The target is the KH-like domain of the GTPase Der from Acidovorax ebreus.

Target sequence: RKMPTPVLTRLLQEAVQFQSPKRSGMFRPKMRYAHQGGMNPPVIVIHGNSLEHVTDAYKRFLEARFRKEFDLVGTPLRIEMKTSS

Starting binder sequence: QPERDGLSRDEILDEAFDFAFELGMSIAKNGELPDPLPEFKYESRILDRIERLAIAIMEERLRKARAAGRERPTQDEAIDAIIKIYRRAERLLQ

Computed backbone of the complex, before any changes:
């Protein structure tokens, strides 16, 4: 399934607005944009700052929203985080 | 990088993204840049460069939408522009 970058990024920003990722001490995860990283299985790559501290619970929250929006229920979906150095 | 004027990479990228996002939402919703433009929290030469770049890219997107017979870019087109500005800011900071 094709997942265009602007669609993924809009969904990401809407999800973050609804429920922000938890702060980890002085580190605030900031999720900026997303693009597709693979098709079989679908992979969504998220770029931003301080993403190494994002909880597994928050990743599952994002997965659920992406699955619902792209009708991927029952499909393995991976989320990868890329932190800007 | 003296053009950073003491700002960290993260500070510059945070300011760049927020600026681009506000511009992008304005052109998608209102068909025009915000007036007045948003202000950065900090003064720096690199942010001045990013501001000029962001304005130019957003104005280009407005012109393209109007050349196609539309009043303003779609939200997705504005998001593409926001990402382009952010990536250009990243390249300036390498």
């Amino acid at each position: 399934r094709k997942m265009p970058t602007p669609v993924l990024t809009r969904l990401l920003q809407e999800a973050v607005q609804f429920q922000s990722p938890k702060r980890s001490g002085m580190f605030r995860p900031k999720m900026r944009y997303a693009h597709q990283g693979g098709m079989n299985p679908p992979v969504i790559v998220i770029h931003g700052n301080s993403l190494e501290h994002v909880t597994d619970a928050y990743k599952r929250f994002l997965e659920a929203r992406f699955r619902k929006e792209f009708d991927l229920v029952g499909t393995p979906l991976r989320i990868e985080m890329k932190t800007s150095s | 990088q003296p053009e950073r004027d003491g700002l960290s990479r993260d500070e510059i990228l945070d300011e760049a993204f927020d600026f681009a996002f506000e511009l992008g939402m304005s052109i998608a919703k209102n068909g025009e840049l915000p007036d007045p433009l948003p202000e950065f929290k900090y003064e720096s030469r690199i942010l001045d460069r990013i501001e000029r770049l962001a304005i130019a890219i957003m104005e280009e997107r407005l012109r393209k939408a109007r050349a196609a017979g539309r009043e303003r870019p779609t939200q997705d087109e504005a998001i593409d522009a926001i990402i382009k500005i952010y990536r250009r800011a990243e390249r300036l900071l390498q």

Every structure and outcome here comes from a prediction model, and no binding was measured.

## Step 1: Gln75Leu and Arg87Phe

Both replacements lie in binder helix 3, where Gln75 rests against target Arg10 and Arg87 against target Tyr33. The pair is predicted to diminish binding, so the starting design remains the parent, the best design so far and the basis of the next variant. The model cannot place the variant reliably, and the effects of the two replacements cannot be separated.

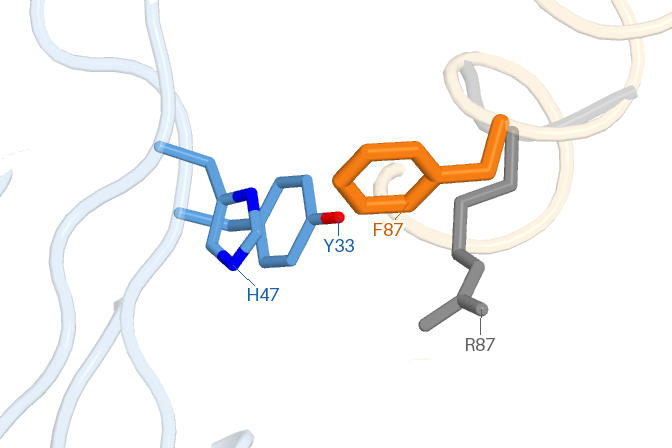
Arg87Phe is overlaid on the parent's pose near target Tyr33 and His47, with the old side chain gray, the new one orange and target residues blue. Only one of the repeated predictions is pictured each time, with dashes for its possible hydrogen bonds; the text goes by what most predictions agree on, which may be fewer bonds.

## Step 2: Ile83Lys

Ile83, in binder helix 3, sits against target Thr9 and Tyr33. With lysine here, the design is predicted to bind far worse than the parent and is set aside. No dependable complex emerges, but a likely cost is burying a charge where isoleucine supplied a nonpolar surface.

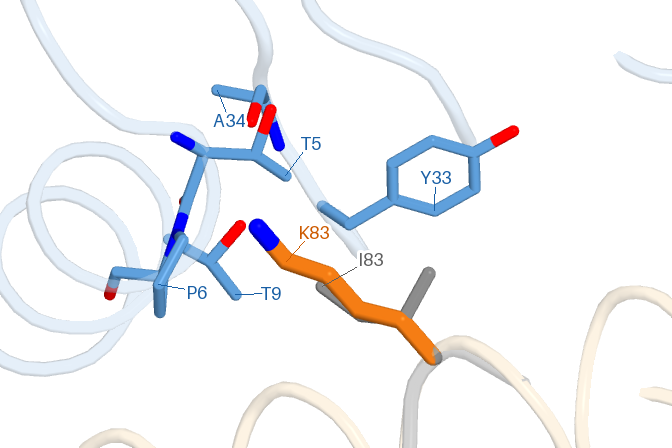
Ile83Lys is overlaid on the parent's pose near target Pro6, Thr9 and Tyr33.

## Step 3: Ile83Tyr and Glu90Gln

The binder's contact with target Thr9 and Tyr33 changes again, along with Glu90, which only grazes target Tyr33 and Ser84 from farther along helix 3. This variant greatly underperforms the parent in silico. Its placement is uncertain. Tyrosine may be too bulky for the space that isoleucine fills, although Glu90Gln could contribute.

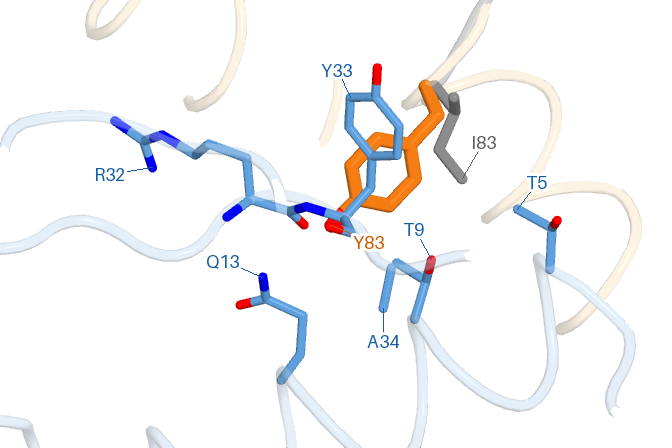
Ile83Tyr is overlaid on the parent's pose near target Thr9, Gln13, Arg32 and Tyr33.

## Step 4: Arg87Phe

Binder Arg87, which lies against target Tyr33, is now replaced alone. Predicted binding is worse than the parent's, so this replacement is unfavorable even without Gln75Leu. There is no reliable pose to inspect, but a rigid phenyl ring may fit poorly beside the target tyrosine.

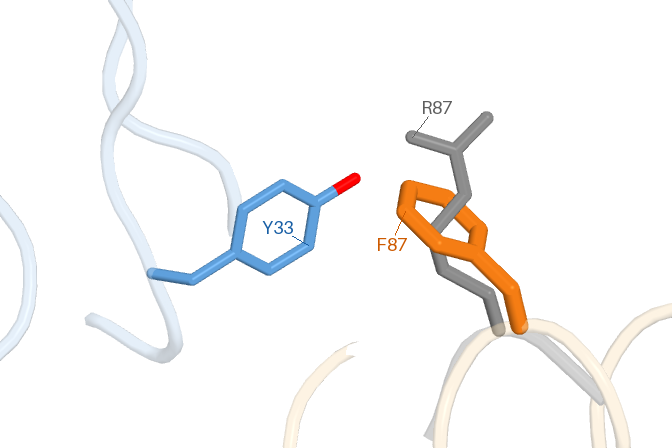
Arg87Phe is shown beside target Tyr33.

## Step 5: Phe17Asp and Asp80Leu

Phe17 in binder helix 1 leans on target Arg32, while Asp80 in helix 3 touches target Pro6. Together the replacements are predicted to diminish binding, and the parent is kept. The new contacts are unresolved. Aspartate could in principle pair with arginine, but it lacks the broad face of an aromatic ring. That loss is a plausible cause, though neither replacement is isolated.

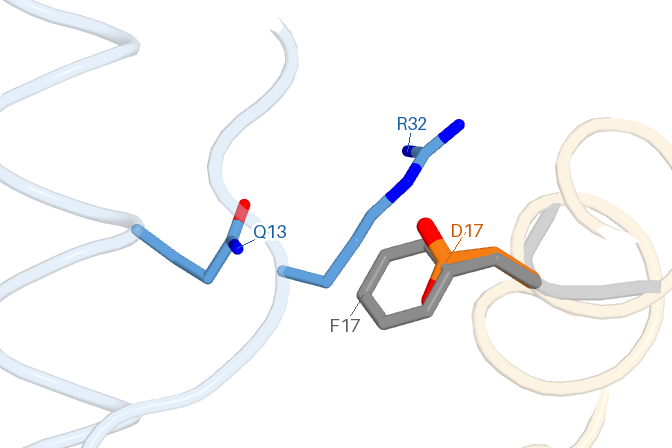
Phe17Asp is overlaid on the parent's pose near target Gln13 and Arg32.

## Step 6: Ile79Gly and Ile83Lys

These binder isoleucines lie a turn apart in helix 3, with Ile79 covering target Pro6, Thr9 and Arg10, and Ile83 covering target Thr9 and Tyr33. The variant is predicted to bind far worse than the parent, and the model finds no convincing way to dock it. Glycine removes a side chain and tends to destabilize helices, but Ile83Lys alone already causes a large decline, so the cost of Ile79Gly is unknown.

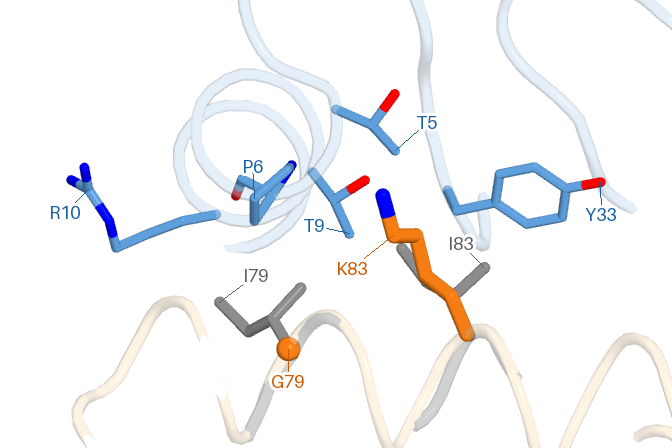
Ile79Gly and Ile83Lys are overlaid on the parent's pose near target Pro6, Thr9, Arg10 and Tyr33.

## Step 7: Asp76Gln

Asp76 in binder helix 3 touches target Pro6 and forms a salt bridge with target Arg10. The glutamine variant underperforms the parent in silico. Its pose is uncertain, but a longer, neutral side chain would give up the charge pairing and might sit less neatly against the proline.

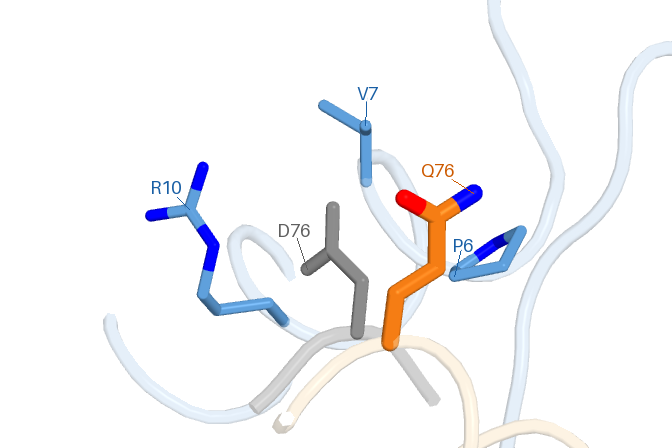
Asp76Gln is shown with target Pro6, Val7 and Arg10.

## Step 8: Phe21Trp

Phe21, in binder helix 1, scarcely reaches target Gln13. Tryptophan is predicted to boost binding greatly, and this variant becomes the parent. Trp21 now lies against Gln13, and elsewhere binder Arg87 gains a hydrogen bond to target Tyr33. The larger indole ring probably spans a gap that phenylalanine leaves open.

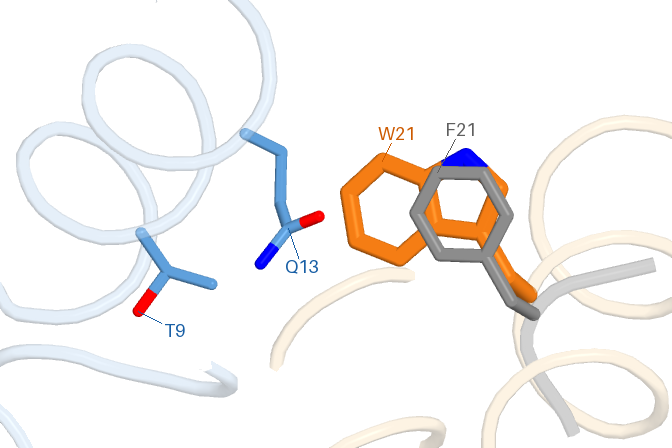
Phe21Trp is shown with target Thr9 and Gln13.

## Step 9: Gln75Glu

In the new parent, binder Gln75 makes only glancing contact with target Arg10. Glutamate leaves predicted binding essentially unchanged and is not retained. It too only brushes Arg10, which suggests that an opposite charge adds little when the side chains hardly meet.

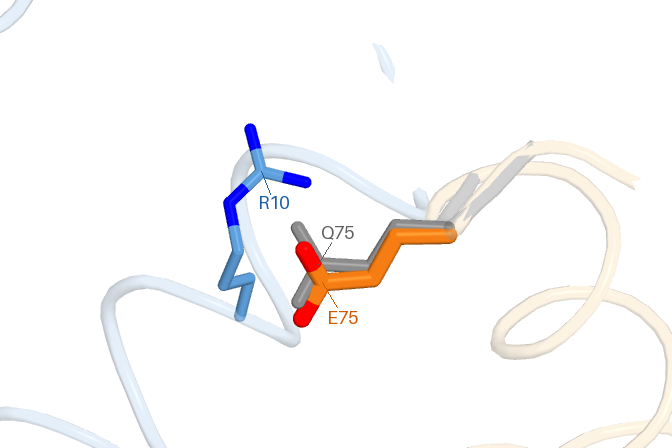
Gln75Glu is shown beside target Arg10.

## Step 10: Phe17Gln

Binder Phe17 rests on both Gln13 and Arg32 of the target in this parent. Replacing it with glutamine is predicted to diminish binding sharply. No trustworthy pose results, but this single replacement points to a need for the ring, whose flat face can lie against amide and guanidinium groups.

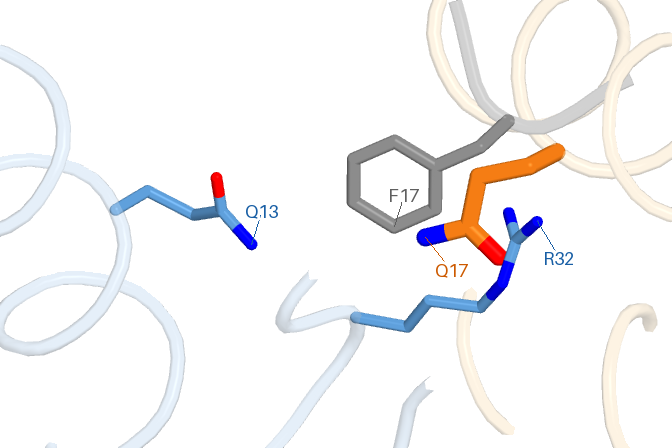
Phe17Gln is shown with target Gln13 and Arg32.

## Step 11: Asp14Glu and Phe17Leu

In binder helix 1, Asp14 forms a salt bridge with target Arg32, and Phe17 contacts the same arginine and target Gln13. The variant underperforms the parent in silico by a wide margin and cannot be placed with confidence. Keeping the charge at 14 and a nonpolar group at 17 is apparently insufficient. The longer acid, the missing ring or both may be responsible.

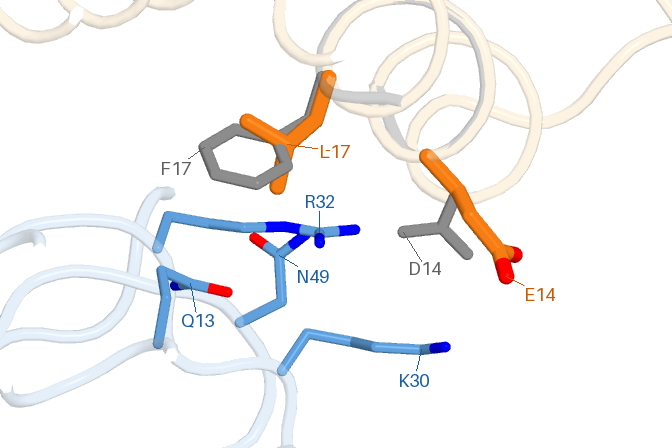
Asp14Glu and Phe17Leu are overlaid on the parent's pose near target Gln13, Lys30, Arg32 and Asn49.

## Step 12: Phe17Trp and Ile55Val

Binder Phe17 contacts target Gln13 and Arg32, whereas Ile55 in helix 2 has no consistent contact with the target. The variant is predicted to bind better, and both replacements pass into the parent. Trp17 keeps the same partners, and Val55 still makes no lasting contact. A broader aromatic face is the likelier explanation, consistent with the declines in variants lacking a ring here, but an indirect effect of Val55 cannot be excluded.

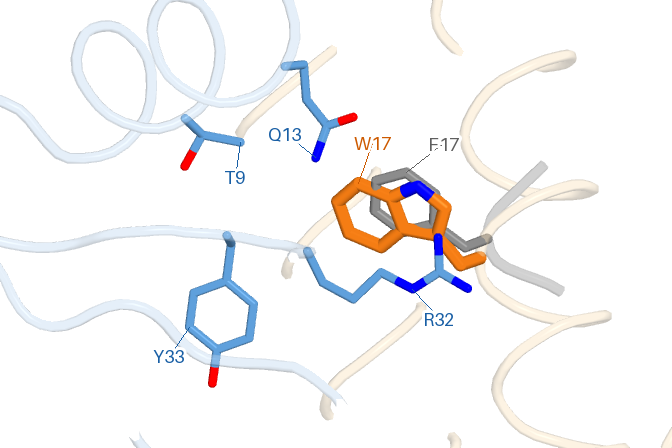
Phe17Trp is shown with target Thr9, Gln13, Arg32 and Tyr33.

## Step 13: Arg9Asn and Gln75Trp

Arg9 in binder helix 1 hydrogen bonds to target Ser84 and to the backbone of target Ser85, against which it also rests. Binder Gln75 skims target Arg10. With both replaced, predicted binding is far worse than the parent's.

Asn9 keeps only the backbone hydrogen bond, Trp75 finds no stable partner, and binder Trp17 loses contact with target Gln13. Binder Asp14 gains contacts with target Lys30 and Asn49, and binder Tyr86 with target Ser84, but these do not compensate. The shorter reach at position 9 may loosen the hold on the target's terminal loop, although the bulky Trp75 could also matter.

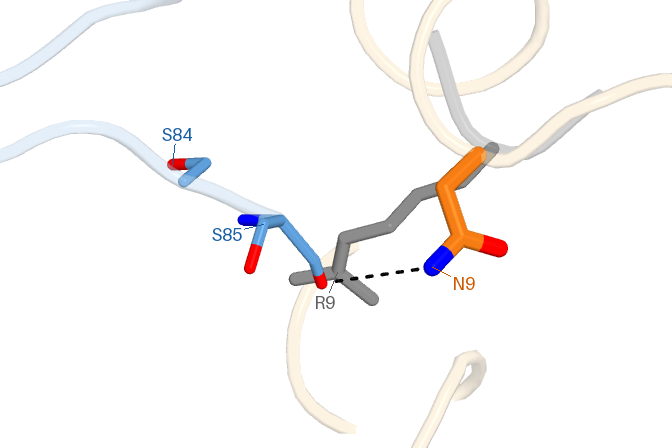
Arg9Asn is shown with target Ser84 and Ser85.

## Step 14: Arg9Ala and Glu90Asp

Both binder residues engage that loop, Arg9 through target Ser84 and Ser85, and Glu90 through a hydrogen bond to Ser84. The pair underperforms in silico, and the parent stands. Ala9 hardly reaches Ser85, while Asp90 rests on Ser84 and hydrogen bonds to Ser85. Binder Asp14 and Tyr86 gain hydrogen bonds to target Asn49 and Ser84, respectively. Again the new contacts seem not to make up for the arginine, though position 9 is never changed alone.

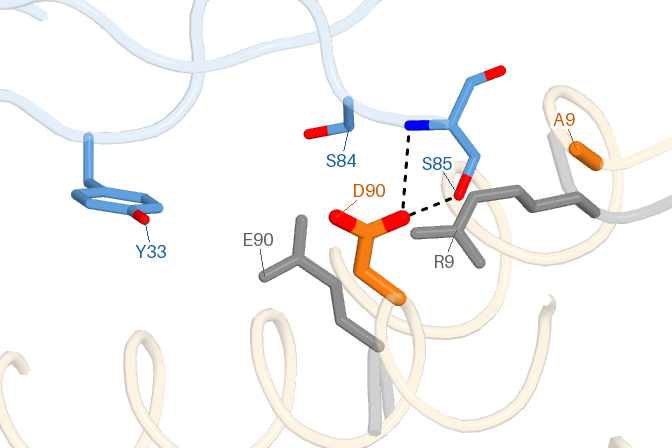
Arg9Ala and Glu90Asp are shown with target Tyr33, Ser84 and Ser85.

## Step 15: Ile79His

Ile79 in binder helix 3 fits against Pro6, Thr9 and Arg10 of a target helix. Histidine is predicted to diminish binding greatly relative to the parent. It still meets Pro6 and Arg10 but loses Thr9, and binder Asp76 slips off Pro6, although binder Asp14 gains contact with target Lys30. A flat, polar ring probably cannot fill this site as a branched aliphatic side chain does.

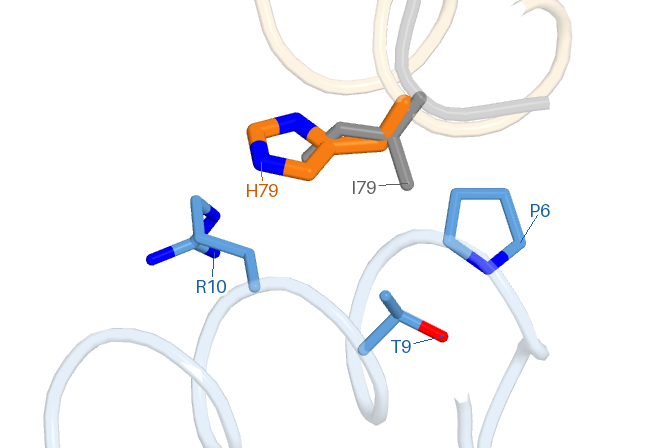
Ile79His is shown with target Pro6, Thr9 and Arg10.

## Step 16: Asp80Val and Arg87Thr

In binder helix 3, Asp80 touches target Pro6, and Arg87 both lies against and hydrogen bonds to target Tyr33. The variant outperforms the parent in silico and takes its place. Val80 and Thr87 keep the same partners, though the hydrogen bond is lost.

Valine plausibly suits the nonpolar proline ring better than a carboxylate, and the small threonine may fit where phenylalanine did not. Neither can take sole credit. Leucine at 80 accompanied a decline in step 5, but Phe17Asp may have masked any benefit.

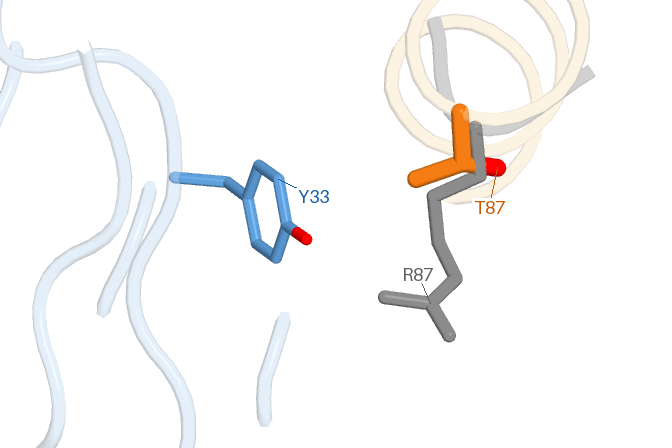
Arg87Thr is shown beside target Tyr33.

## Step 17: Asp76Tyr and Glu90Gln

Near opposite ends of binder helix 3, Asp76 contacts target Pro6 and Glu90 hydrogen bonds to target Ser84. The variant is predicted to bind worse than the parent. Tyr76 spreads over target Pro4, Pro6 and Val7, while Gln90 loses the hydrogen bond and only grazes target Tyr33 and Ser84. That loss, or the removal of negative charge facing a basic target, may outweigh the wider contact.

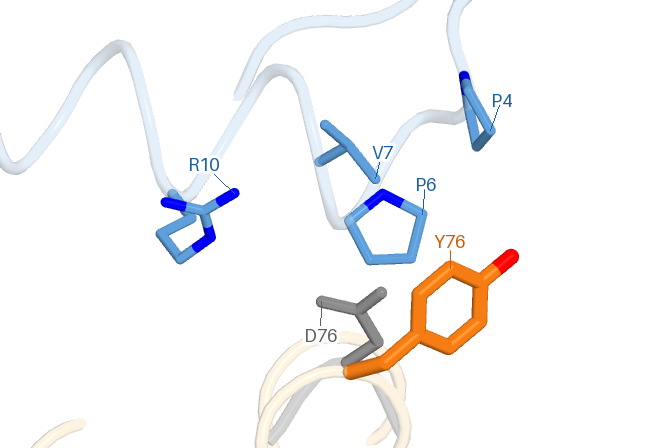
Asp76Tyr is shown with target Pro4, Pro6, Val7 and Arg10.

## The final design and what the predictions favor

The best design of the series comes from step 16. It carries Phe17Trp, Phe21Trp, Ile55Val, Asp80Val and Arg87Thr, has a confidently modelled interface, and is predicted to bind far better than the start.

Final binder sequence: QPERDGLSRDEILDEAWDFAWELGMSIAKNGELPDPLPEFKYESRILDRIERLAVAIMEERLRKARAAGRERPTQDEAIVAIIKIYTRAERLLQ

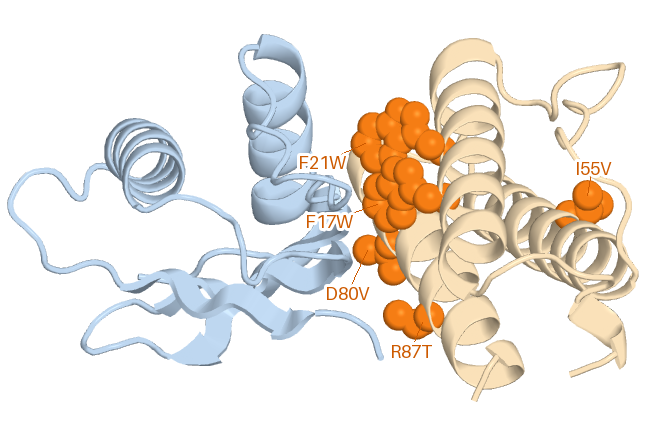
The final complex is shown with the target pale blue, the binder pale orange and the side chains that differ from the start as orange spheres.

On binder helix 1, the predictions favor large aromatic side chains, with Trp21 against target Gln13 and Trp17 against target Gln13 and Arg32. Trp21 has the clearest support because it was introduced alone. Paired replacements more tentatively favor keeping Asp14, which forms salt bridges with target Lys30 and Arg32, and the long Arg9, which reaches target Ser84 and Ser85.

On binder helix 3, they favor branched nonpolar residues, Ile79 and Ile83, over the surface formed by target Pro6, Thr9, Arg10 and Tyr33. Compact neighbors suit the edges, with Asp76 and Val80 beside target Pro6 and Thr87 beside target Tyr33. Binder Glu90 supplies a hydrogen bond to target Ser84, and binder Tyr86, never varied, rests on target Arg32 and Tyr33.

In the binder, the predictions argue against removing the ring at 17, placing charged or bulky polar residues at 79 or 83, and using glutamine at 76 or phenylalanine at 87. With less certainty, they also disfavor shortening Arg9 or neutralizing Glu90, even in variants that gain contacts elsewhere.